Mutating a helical minibinder against ribosomal protein uL18

The target was bacterial large ribosomal subunit protein uL18: MTKNINRKYKVSNKIKAVSKKPRLVVFRSNKEIYAQIVDIDGKILASASSLKTSGKNKTLAAKDVGVYLAEQAKSKKITDIVFDRRCYKYHGRIAALAEGARSAGLNF

The starting binder was a 71-residue design: SEEEEEREELIERFEFMLEYAKKIIDSKRLRREVNRVARRFKRVLKEAGRDESVEEIDRLIEELIRILARA

Modelled complex:
């Protein structure tokens, strides 16, 4: 029985209710990293993954995911977002992805 | 214990990710794939040993990543 996932989810929902900016949401496995930019209604505006970056250092691959995601967002004139890392700590590959996205022009 | 905490963290991440995937995926085909992963997750919780279940849950997270990348 998986109790209290709703507690973490409720905090995230409160952030969404305050901000109207699109959210950059990140998910990570030991091998891969994935991110999406979604609007307040849940529509996917951009997405990127490390799935096709074989042979790369995982941290460098995460940075590249951030860069690619930012380039997609900018092509749709989206530059201001909220970074939503959920249950992940802000370090390692999560931080590298954020660095890549910022370096390519996203504001958060 | 630390191992129990690691397993619980992965379970929470998977369950949150599963809820997220169900919320944003409209494709009936992709939802069937999500449901397949959810069934494997249930089996992992019932059958696997602690160390094996940690590794299997991580693989299930990776499978959800692959499904989301196609959405």

The site was a face of the target's sheet, including V25, F27, Y34 and Q36, bordered by loops carrying S29, N30, I44, L51 and R86. The binder met it with helices 1 and 3. Every structure and every verdict on binding here came from prediction, not measurement. Each variant was made from the best design so far, the incumbent, and compared with it. Mutations always refer to the binder.

The first variant was R13W/E15S. In helix 1, R13 lay against target Y88 and near the like charge of target R28, while E15 had no steady contact. The pair was predicted to make a looser binder. W13 touched target C87 and hydrogen-bonded to Y88, but binder F16 lost target F27, even as binder Y20 and L64 gained contacts. The large indole may have disturbed neighbouring packing, though its effect was not separated from that of E15S.

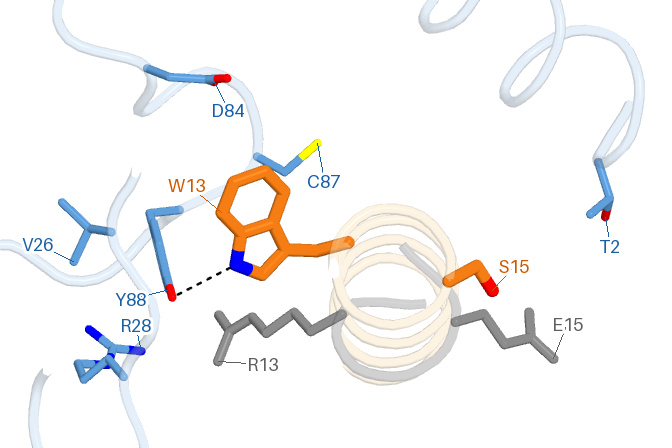
R13W/E15S near target R28, C87 and Y88, with old side chains gray, new ones orange and target residues blue. In every panel, a dashed line is a polar contact in that particular model; the text follows the consensus of the predictions, so the two can differ.

E62W changed a helix 3 glutamate that rested against target K31 and E32, close to the latter's negative charge. Its computed effect was to reduce binding sharply. No reliable pose emerged, so there were no new contacts to read. Tryptophan may have been a poor substitute for a flexible, polar side chain beside this loop.

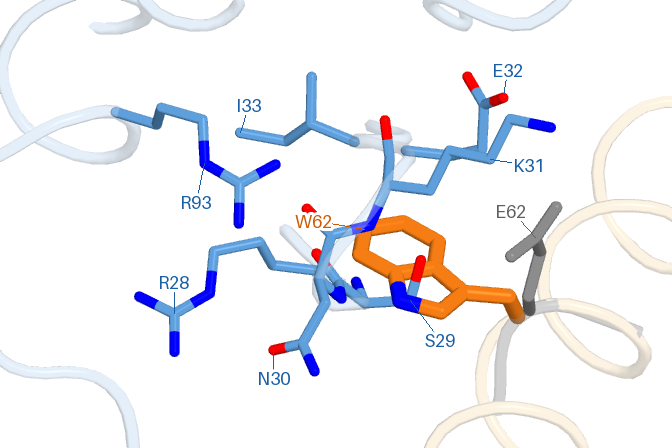
E62W overlaid on the incumbent's pose, near target S29, K31 and E32.

I61K replaced a helix 3 isoleucine that touched target S29. In the model it disfavored binding. K61 still reached S29 but found no salt bridge, so a nonpolar contact was probably traded for a charge with no partner.

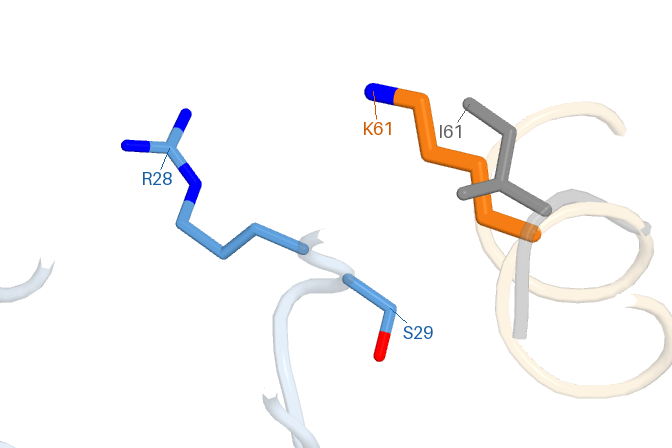
I61K beside target R28 and S29.

L68I altered a leucine near the end of helix 3 that lay on target F27 and Y34 and hydrogen-bonded to Y34 through its backbone. The incumbent was expected to remain the better binder. I68 kept both aromatic contacts but lost the hydrogen bond, perhaps because branching close to the backbone shifted the helix end.

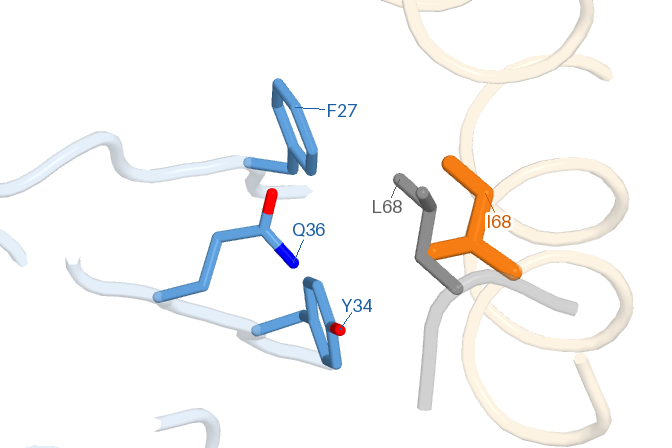
L68I with target F27, Y34 and Q36.

E62R reversed the charge of the glutamate beside target K31 and E32. It was predicted to make a much looser binder, and the complex could not be placed with confidence. Offering target E32 an opposite charge was apparently not enough, and arginine may have sat poorly beside target K31.

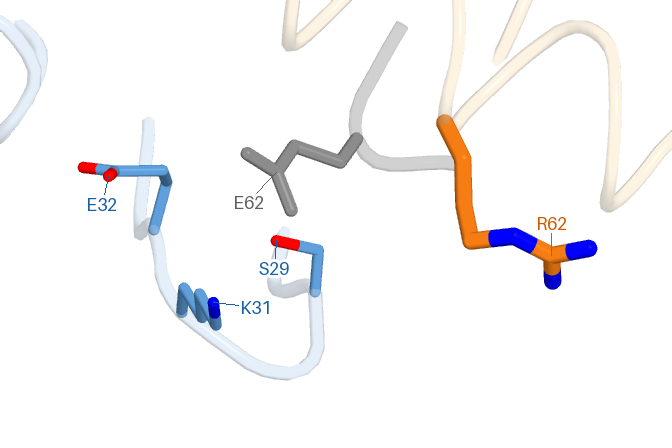
E62R near target S29, K31 and E32.

I11V/M17F changed two helix 1 residues: I11 had no steady target contact, and M17 lay on target F27. Modelled binding fell steeply, with no dependable pose. A rigid ring might have crowded F27, or valine might have loosened the binder's own fold; the variant could not distinguish these.

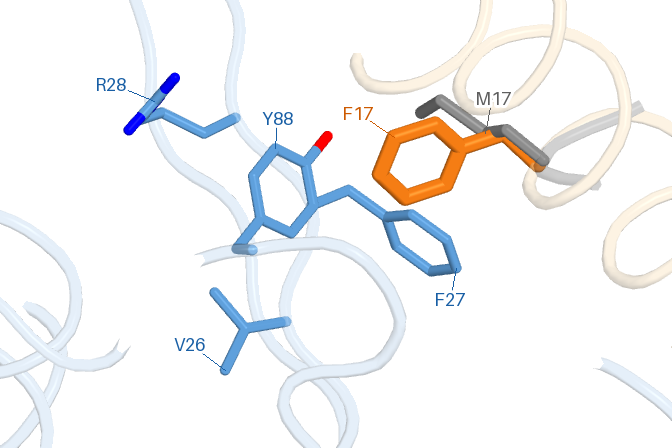
M17F overlaid on the incumbent's pose, near target F27, R28 and Y88.

I24M/R66L replaced I24 in helix 1, which touched target I44, and R66 in helix 3, which touched target L51. Together they had a neutral influence on predicted binding, and neither was kept. M24 added target G42, and L66 still met L51. Nonpolar contacts seemed to have been exchanged for roughly equivalent ones.

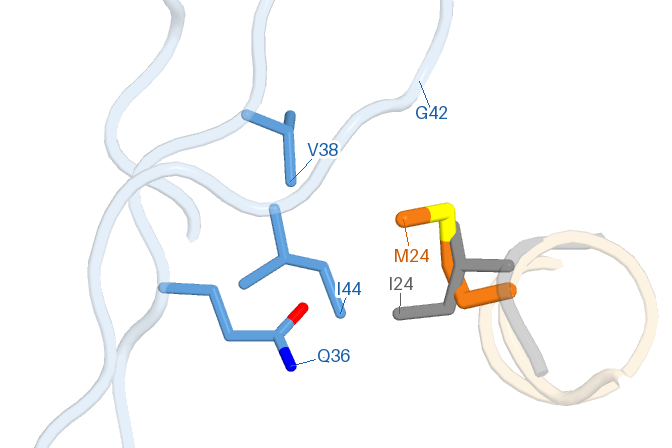
I24M near target V38, G42 and I44.

Y20H changed a helix 1 tyrosine that covered target V25 and F27 and hydrogen-bonded to target Q36. The incumbent was predicted to be outperformed, and Y20H took its place. H20 gave up V25, kept F27 and the hydrogen bond, and now also rested against Q36. The smaller polar ring may have fitted better where the glutamine bordered a nonpolar patch.

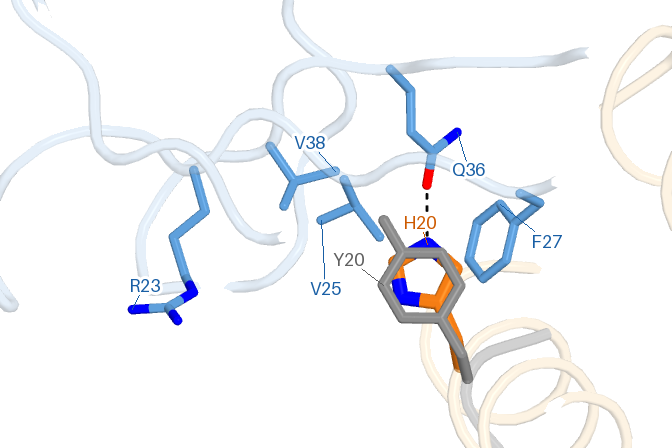
Y20H with target V25, F27 and Q36.

E15D shortened a helix 1 glutamate with no steady target contact. The binder was expected to be neither tighter nor looser, and the mutation was dropped. D15 also stayed clear of the target, as seemed reasonable for a conservative change outside the interface.

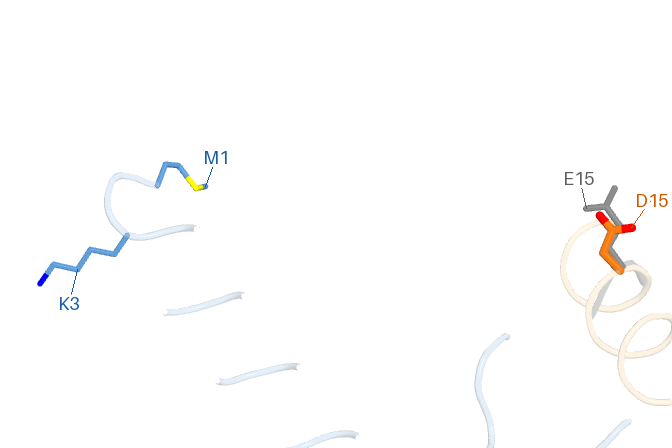
E15D with target M1 and K3.

E62F replaced the glutamate that now touched target S29 as well as K31 and E32. The calculation showed a large reduction in binding, again without a trustworthy pose. Two aromatics and an arginine had now fared alike, suggesting that a bigger side chain, loss of the acid, or both were poorly tolerated.

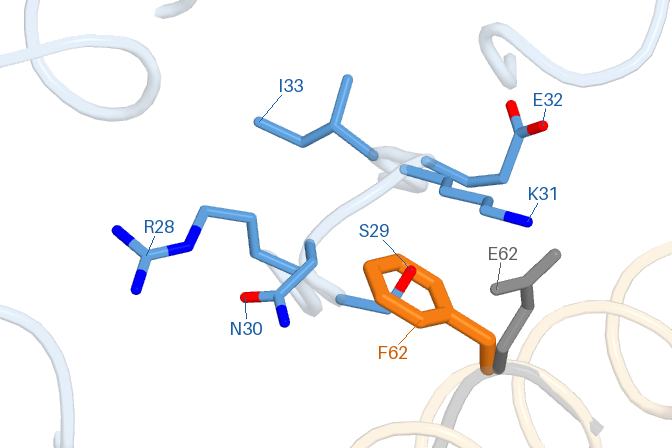
E62F overlaid on the incumbent's pose, near target S29, K31 and E32.

R13M/I65Y changed both contacting helices. R13 sat near target R28, touched Y88 and hydrogen-bonded to the backbone of C87; I65 touched target F27, R28, E32, Y34 and L51. The pair favored binding in the model and became the incumbent.

The pose shifted. M13 lay on target F27 and R28, while Y65 met target Y34, S49 and L51 and hydrogen-bonded to the backbone of A48. Binder E9 gained a salt bridge to target R28, and binder E6 and L10 reached target N30 and S29, respectively. Binder D58 lost one hydrogen bond to target N30, and binder E62 moved away from target S29 and E32. Relieving the repulsion between arginines and adding a hydrogen-bonding ring may both have helped, but neither mutation was tested alone.

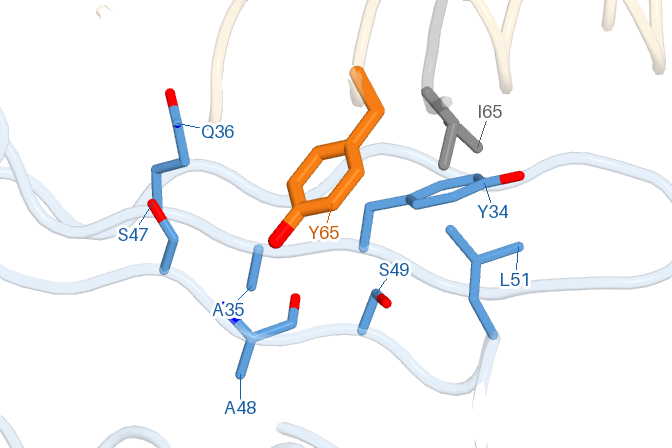
I65Y with target Y34, A48, S49 and L51.

I24V trimmed the isoleucine that now touched target G42 and I44. It was predicted to outperform the incumbent and was carried forward. V24 kept both contacts, and binder H20 gained target V25. The shorter side chain may have let helix 1 settle closer to the sheet.

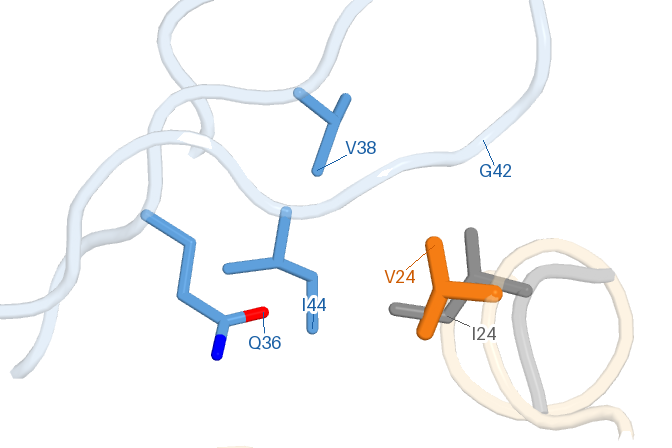
I24V near target V38, G42 and I44.

L10N/M17V replaced helix 1 residues lying on target S29 and F27, respectively. The pair made a far looser binder by prediction. N10 only grazed target N30, while V17 still touched F27. Binder L68 lost the backbone hydrogen bond it now made to target Q36, and binder K23 moved away from the like charge of target R86. Thinner nonpolar packing was a plausible cause, though the loss could not be assigned to either mutation.

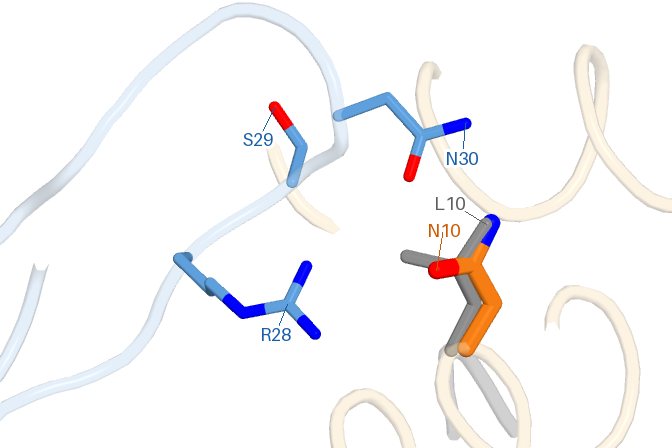
L10N near target R28, S29 and N30.

D58Q changed a helix 3 aspartate that nestled against target S29 and N30, hydrogen-bonding to S29 and to the backbone of N30. It greatly reduced computed binding and left the pose uncertain. The short carboxylate probably anchored this loop in a way that the longer, neutral amide could not.

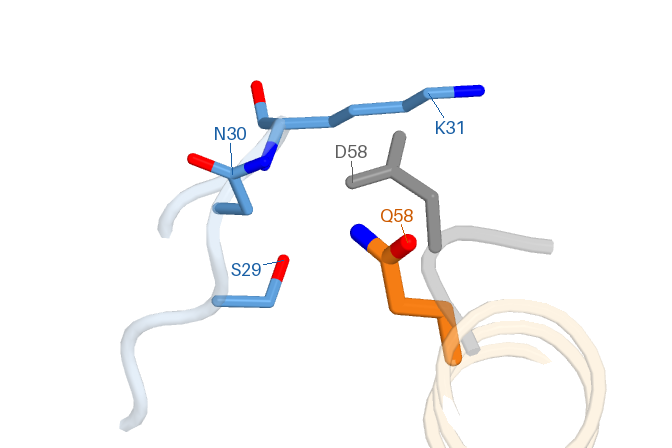
D58Q beside target S29, N30 and K31.

E62V replaced a glutamate whose only contact in the shifted pose was target L51. It disfavored predicted binding. V62 merely brushed target S29, Y34 and L51. Binder Y65 gained a hydrogen bond to target S47, but binder E6, D58 and I61 each lost an interaction. Since a small residue also fared worse than glutamate, bulk alone seemed not to explain this position, and the contacts left its preference unclear.

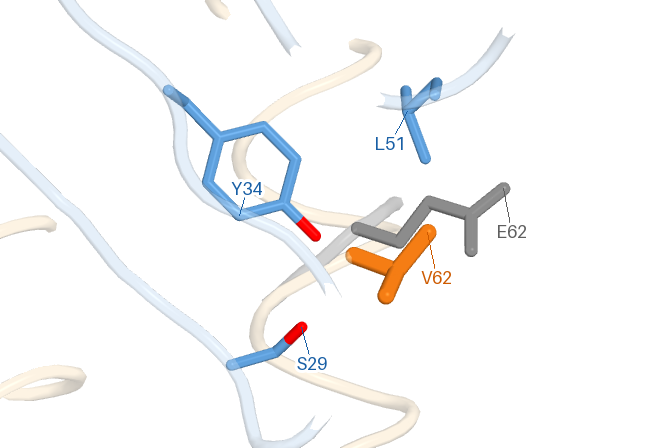
E62V with target S29, Y34 and L51.

F16K/E62L changed F16 in helix 1, which spanned target V25, F27, R86 and C87, and E62, which touched target L51. The incumbent was predicted to stay the better binder by a wide margin. K16 retained only target C87, while L62 met target Y34 and L51. Binder H20 lost target V25, and binder L68 lost its hydrogen bond to target Q36. Swapping a ring for a positive charge near target R86 probably hurt, but E62L may have contributed too.

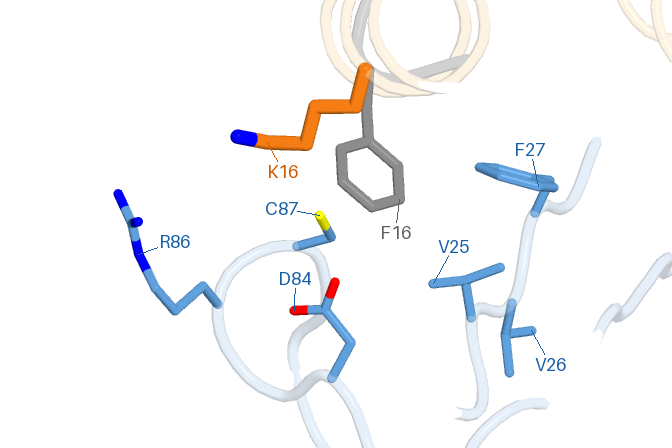
F16K near target V25, F27, R86 and C87.

The best design carried R13M, Y20H, I24V and I65Y, and was predicted to bind far better than the start, with a confidently modelled interface: SEEEEEREELIEMFEFMLEHAKKVIDSKRLRREVNRVARRFKRVLKEAGRDESVEEIDRLIEELYRILARA

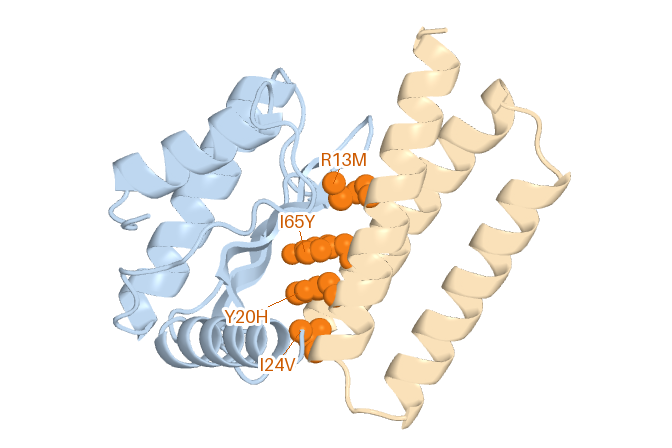
The final complex, with the target pale blue, the binder pale orange and side chains that differ from the start as orange spheres.

The predictions favored a nonpolar cover for target F27, supplied by binder M13, F16, M17 and L68, with histidine at binder position 20 hydrogen-bonding to target Q36 and a small valine at 24 against target G42 and I44. Tyrosine at 65, reaching target Y34 and the backbone of A48, was favored together with methionine at 13. Along the target loop from R28 to N30, the best model used binder E6, E9 and D58 for polar contacts and L10 and I61 for packing.

The predictions argued against lengthening D58 to glutamine, putting lysine at 61 or isoleucine at 68, and replacing E62, where every substitution tried accompanied a loss. Changes at 10, 16 and 17 also accompanied large predicted losses, but only in paired mutations, so that warning was less certain.